Editing a nanobody against ribosomal protein uS17

The target, small ribosomal subunit protein uS17 from the Patescibacteria group: MTTTNSSKRTDVRRSLIGTVTSNAMAKTIVVRVERMVQHPKYGKTYMVSKKYKAHDAEGKARLGDVVEIQETRPLSADKRWRYIKTITENK

The starting binder, a 122-residue nanobody: QVQLVESGGGLVQAGASLRLSCAASGSISDIAGYLMGWYRQAPGKQRELVAAILIATGITNYADSVKGRFTISRDRAKNMVYLQMNSLKPEDTAVYYCNFQAVRGGRREESWGQGTQVTVSS

The two are predicted to dock like this:
Amino acid sequence: MTTTNSSKRTDVRRSLIGTVTSNAMAKTIVVRVERMVQHPKYGKTYMVSKKYKAHDAEGKARLGDVVEIQETRPLSADKRWRYIKTITENK
Amino acid sequence: QVQLVESGGGLVQAGASLRLSCAASGSISDIAGYLMGWYRQAPGKQRELVAAILIATGITNYADSVKGRFTISRDRAKNMVYLQMNSLKPEDTAVYYCNFQAVRGGRREESWGQGTQVTVSS
Repeated sequence: MTTTNSSKRTDVRRSLIGTVTSNAMAKTIVVRVERMVQHPKYGKTYMVSKKYKAHDAEGKARLGDVVEIQETRPLSADKRWRYIKTITENK
Repeated sequence: QVQLVESGGGLVQAGASLRLSCAASGSISDIAGYLMGWYRQAPGKQRELVAAILIATGITNYADSVKGRFTISRDRAKNMVYLQMNSLKPEDTAVYYCNFQAVRGGRREESWGQGTQVTVSS
């Protein structure tokens, strides 16, 4: 807690919010994150999409869910994120 | 930080319709997972999700109790989200809150509106 003020973001793991697009792998989900980017010249907003692998140790995330994932130490070559919670469930 | 202003609440009879609006203001530059939605809270109950929409894709989610009656929609150009509430029932009576969730610079942001009262009489 105390280092947060002066180094306010050094302890804070980065978060992302996105949609689960695959949960076929054991304890691993793929999350698609959409980012809204404003065109620097014309001001028009456009989308950029990226997929992230995240660890889901308890298998809680389901295909189509909107979830939060958080940065963690690498669990494998491509897995640097972990499932935190489901924000909205796909039904 | 994004600020939210709701409108459209009121008192109606069962079976009527209402449309709620939520205007988002503030910077949306460099945000990810731009999720907006509506929660509601009746007296003595916990706040519950009613409907949510991912602004970038239009993917929606609804509480089971409102499916088929309520529709969430968005206007990305105006930063508006709407909740069309049809076939209203007395159990829909609650304060409805607009909610915004996103990530900016790796950090979660969440904002709530002030709430708008919806009362459905029999």

The site lay mainly on the target's strands. The binder's CDR1 formed backbone hydrogen bonds with target Glu34 and Met36, CDR2 rested against target Glu34, Met47, Val66 and Thr88, and CDR3 covered target Ser15 to Ile17 and made a salt bridge to Glu68. Residues are numbered sequentially along each chain, not by an antibody scheme.

All structures and effects on binding described here were computed, not measured. Each variant carried one or more edits to the binder and was compared with the parent, the best design up to that point.

Compared with the parent, the variant carrying Ser29 to Met in CDR1 showed essentially no change in predicted affinity. Serine had made no steady contact with the target, whereas the longer methionine reached target Gln38. This extra contact at the edge of the site apparently added little, and the edit was not kept.

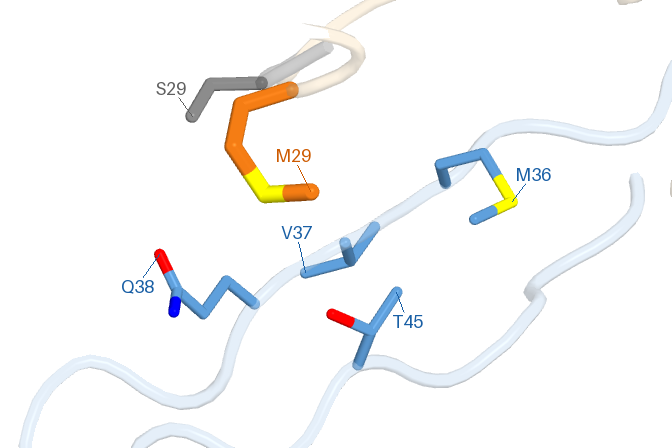
Ser29 to Met near target Met36, Val37, Gln38 and Thr45, with the old side chain gray, the new one orange and the target's residues blue. Dashes in these pictures mark polar contacts in a single prediction; only those that persist from model to model count as bonds in the text.

With Thr57 to Ser in CDR2, the predicted affinity rose. Threonine had simply packed against target Glu34, while serine donated a hydrogen bond to it. Both residues carry a hydroxyl, but losing the methyl group may have freed it to turn toward the carboxylate. This variant became the parent.

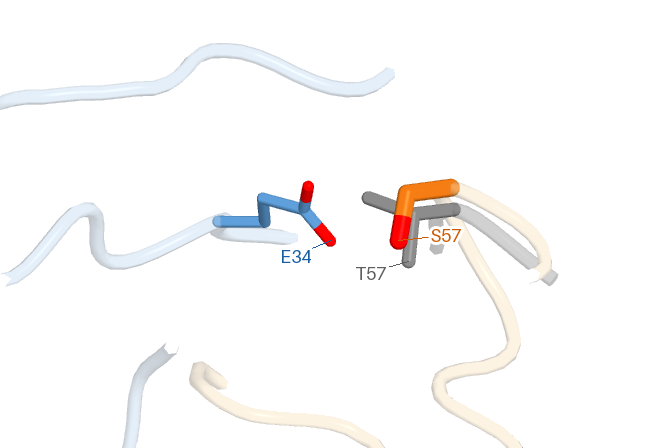
Thr57 to Ser beside target Glu34.

Changing Leu54 to Tyr in CDR2 was expected to make binding much weaker. Leucine had made a hydrophobic contact with target Val66. The variant could not be placed reliably on the target, so no new contacts could be read, though the larger, rigid ring may have been hard to accommodate. Leu54 stayed.

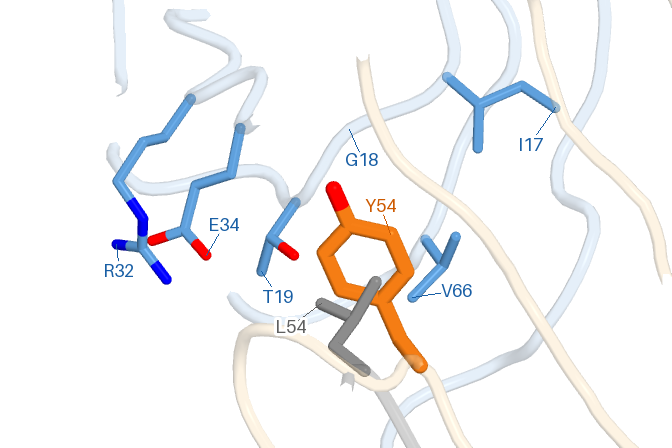
Leu54 to Tyr among target Ile17, Gly18, Thr19, Arg32, Glu34 and Val66.

The variant combining Ala32 to Val and Leu35 to Asn, both in CDR1, showed a large loss of predicted affinity. In the parent, the alanine lay against target Arg35 and the leucine against target Ile87; the variant had no dependable binding pose. Either a branched side chain near the paired backbones or a polar amide at a hydrophobic contact could have been responsible. Both edits were dropped.

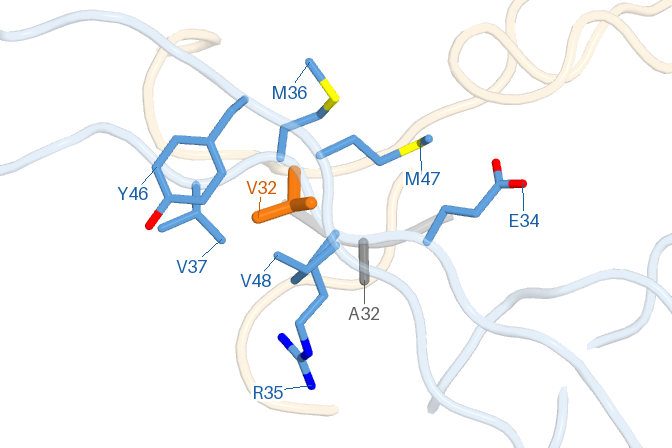
Ala32 to Val, laid onto the parent's pose, near target Glu34, Arg35, Met36, Val37, Tyr46, Met47 and Val48.

With Leu54 to Thr and Ser57 to Asp together, the predicted affinity fell steeply. The old side chains had supplied the packing on target Val66 and the hydrogen bond to target Glu34, and the modelled complex was too uncertain to show what replaced them. Threonine is shorter and more polar than leucine, and aspartate would bring a negative charge near the glutamate, so both were plausible liabilities. The parent was retained.

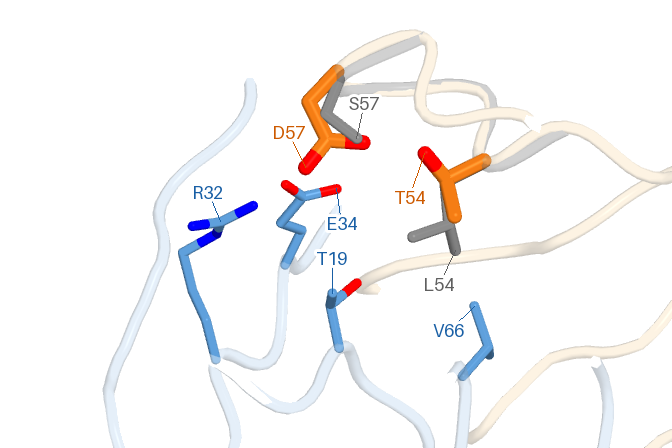
Ser57 to Asp and Leu54 to Thr, laid onto the parent's pose, near target Thr19, Arg32, Glu34 and Val66.

Adding Ser29 to Met and Leu54 to Met was expected to leave binding about the same. The binder's Met29 again lay against target Gln38, which the serine had only grazed, and its Met54 took over the contact with target Val66. Binder Gly105 also gained a backbone hydrogen bond to target Arg14. Since Met29 alone had made little difference, a flexible hydrophobic chain seemed an acceptable substitute for Leu54. Neither edit was carried forward.

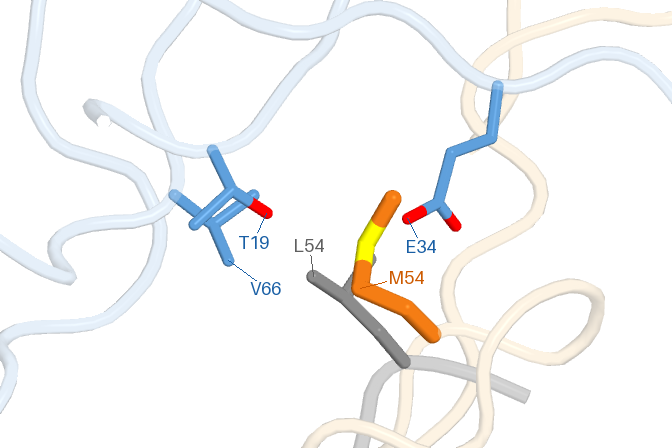
Leu54 to Met near target Thr19, Glu34 and Val66.

Relative to the parent, the variant carrying Gly33 to Ser in CDR1 lost predicted affinity. Serine preserved glycine's backbone hydrogen bond with target Glu34, packed against target Ile17 and hydrogen-bonded to that residue's backbone. The bond from binder Gly105 to target Arg14 appeared here too. These added contacts did not explain the loss; perhaps even a small side chain strained this close approach of the two backbones. Glycine was kept.

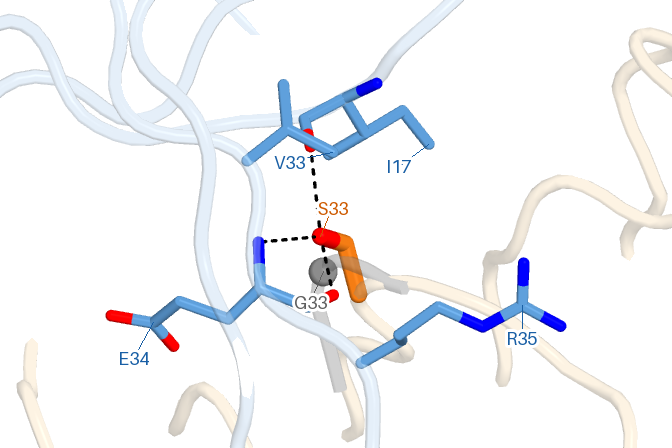
Gly33 to Ser among target Ile17, Val33, Glu34 and Arg35.

With Leu35 to Asp, the predicted affinity dropped sharply. Leucine had packed against target Ile87, and with aspartate no trustworthy pose emerged. Burying a carboxylate against a hydrophobic surface strips it of water with little in return, a likely reason for the loss. The earlier variant with asparagine here was consistent with a need for a nonpolar side chain, and Leu35 remained.

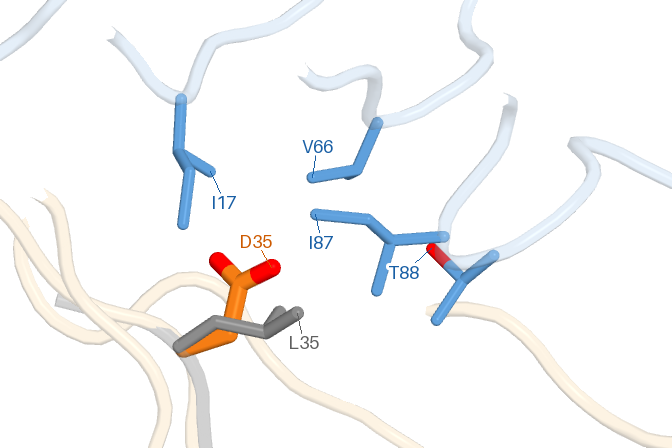
Leu35 to Asp, laid onto the parent's pose, near target Ile17, Val66, Ile87 and Thr88.

Introducing Ser29 to Asp and Ser57 to Asp was expected to weaken binding. The binder's Asp29 went beyond serine's glancing contacts, packing on target Gln38 and hydrogen-bonding to its backbone, and binder Tyr34 came to rest on target Met36. Asp57 formed a salt bridge with target Arg32, but gave up serine's hydrogen bond to target Glu34 and sat close to that like charge. Repulsion may have outweighed the gains, although the two edits were not separated. Both were discarded.

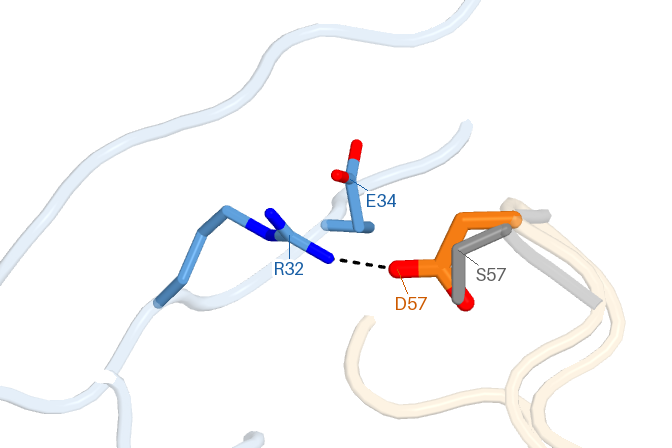
Ser57 to Asp near target Arg32 and Glu34.

The variant carrying Val103 to Thr in CDR3 showed a gain in predicted affinity over the parent. Both side chains packed against target Ser15, Leu16 and Ile17, so the contacts offered no clear explanation. Threonine keeps valine's shape while replacing a methyl with a hydroxyl, which may suit a spot beside polar backbone groups. This variant became the new parent.

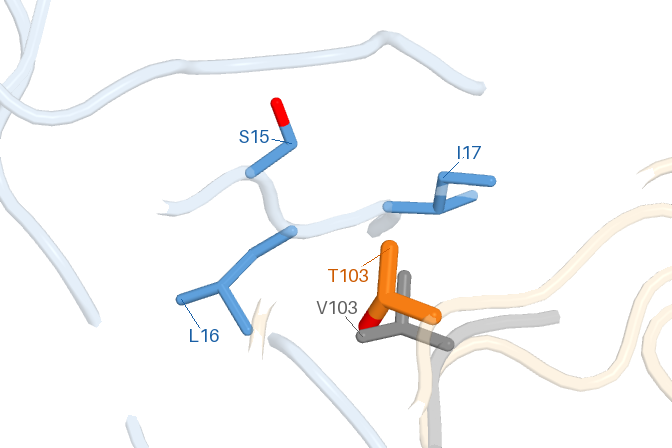
Val103 to Thr against target Ser15, Leu16 and Ile17.

With Ala56 to Gly in CDR2, the predicted affinity stayed about where it was. Alanine had packed against target Glu34 and Met47, which glycine only brushed. The methyl group therefore seemed to contribute little, but removing it brought no benefit, and alanine stayed.

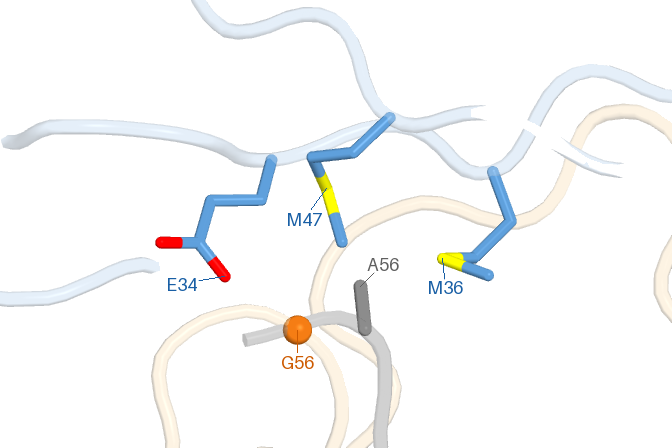
Ala56 to Gly near target Glu34, Met36 and Met47.

Making the Leu54 to Tyr edit in the current parent was expected to weaken binding greatly. Tyrosine kept leucine's contact with target Val66 and both packed on and hydrogen-bonded to target Glu34, but the binder shifted. Its Ser57 lost the hydrogen bond to Glu34, its framework Leu49 left target Thr88, and its Lys67 lost a hydrogen bond to the backbone of target Lys91. The ring apparently fitted only at the expense of contacts elsewhere, and the edit was set aside.

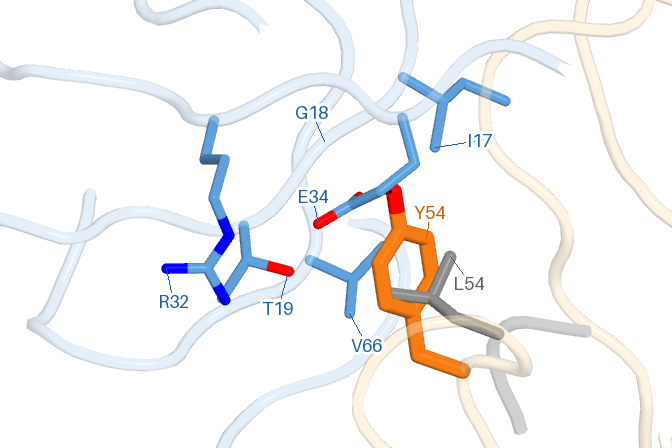
Leu54 to Tyr with target Ile17, Gly18, Thr19, Arg32, Glu34 and Val66.

Next to the parent, the variant carrying Gln101 to Asn in CDR3 showed no real change in predicted affinity. Both amides made only marginal contact with target Ile17 and Ile87, so shortening the side chain probably had little to disturb. The parent was unchanged.

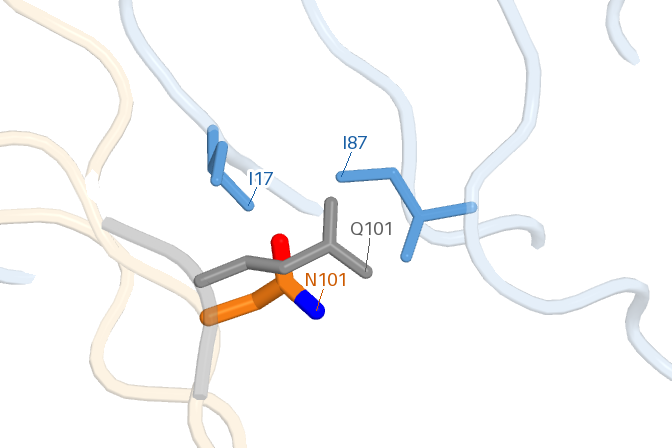
Gln101 to Asn near target Ile17 and Ile87.

With Ala32 to Glu in CDR1 and Gly105 to Leu in CDR3, the predicted affinity increased. The glutamate kept alanine's packing on target Arg35 and extended it to target Val33. Its charge might suit the nearby arginine, although no salt bridge was seen. Neither glycine nor leucine at binder position 105 touched the target steadily, but leucine could have altered the loop's shape or flexibility. The gain could be credited only to the pair, and both edits entered the parent.

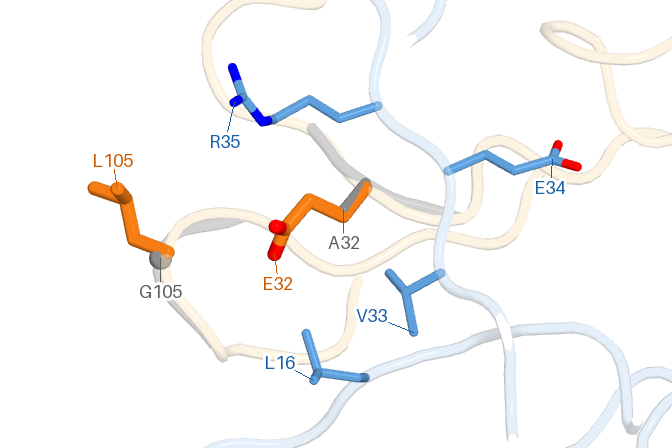
Ala32 to Glu and Gly105 to Leu, shown with target Leu16, Val33, Glu34 and Arg35.

Adding Ile31 to Leu and Gly33 to Phe in CDR1 was expected to make binding far weaker. Like the isoleucine in this parent, leucine touched the target only lightly, around Arg35 and Met36. Phenylalanine kept the backbone hydrogen bond with target Glu34 and pressed against target Ile17, Gly18 and Val66. Meanwhile, binder Glu32 lost contact with target Val33, binder Leu35 with target Ile87, and binder Ala52 with target Thr88. The ring may have acted as a wedge, in keeping with the loss for serine at this position, though a role for Leu31 could not be excluded. Neither edit was kept.

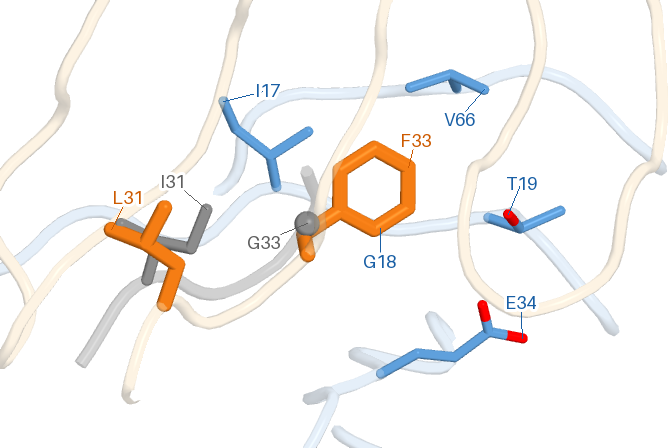
Gly33 to Phe and Ile31 to Leu, shown with target Ile17, Gly18, Thr19, Glu34 and Val66.

Compared with the parent, the variant carrying Leu54 to Lys showed a loss of predicted affinity. Lysine hydrogen-bonded to target Thr19, but gave up the packing on target Val66 and placed its positive charge near target Arg32. The binder's Glu32, Leu35 and Ala52 again lost their respective contacts with target Val33, Ile87 and Thr88. One hydrogen bond seemed poor compensation for lost packing and charge repulsion, and leucine was retained.

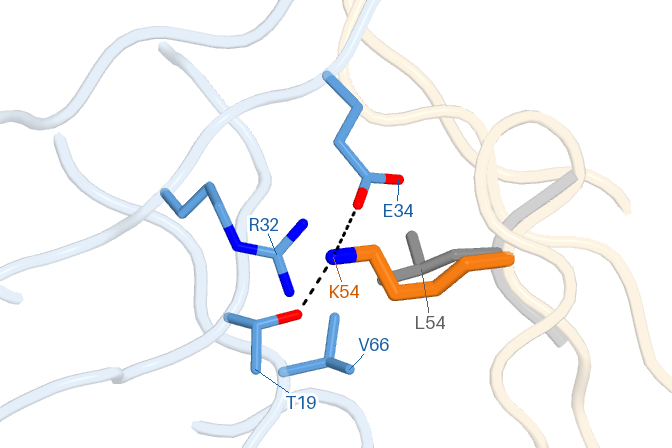
Leu54 to Lys near target Thr19, Arg32, Glu34 and Val66.

The best design overall carried Ala32 to Glu, Thr57 to Ser, Val103 to Thr and Gly105 to Leu, and was predicted to bind far better than the starting nanobody. Its interface was modelled with confidence, and in that model Thr103 hydrogen-bonded to the backbone of target Ser15, a possible reason for its advantage over valine.

The final sequence: QVQLVESGGGLVQAGASLRLSCAASGSISDIEGYLMGWYRQAPGKQRELVAAILIASGITNYADSVKGRFTISRDRAKNMVYLQMNSLKPEDTAVYYCNFQATRLGRREESWGQGTQVTVSS

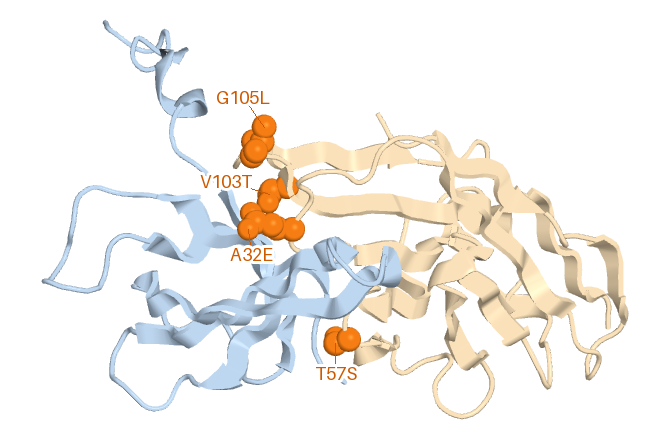
The whole final complex, with the target pale blue, the binder pale orange and the side chains that differ from the start as orange spheres.

Taken together, the predictions favored a binder with a close backbone fit to this target and a nonpolar patch on target Val66 and Ile87. That meant glycine at binder position 33, paired with the backbone of target Glu34, and leucine at positions 35 and 54, with methionine tolerated at 54. Around this core they favored small hydroxyl side chains: Ser57 bonding to target Glu34 and Thr103 lying along target Ser15 to Ile17. Binder Glu32, against target Val33 and Arg35, was favored together with Leu105. The final model also retained the backbone bond from binder Gly106 to target Ser15 and the salt bridge from binder Arg108 to target Glu68, though neither position was varied.

The predictions argued against a side chain at binder position 33, a polar or charged residue at 35, tyrosine or lysine at 54 and, less certainly, an acid at 57 beside target Glu34. Methionine at 29 and trimming at 56 or 101 made little computed difference. New contacts were a poor guide on their own, and were of no predicted benefit when they came at the cost of the existing fit.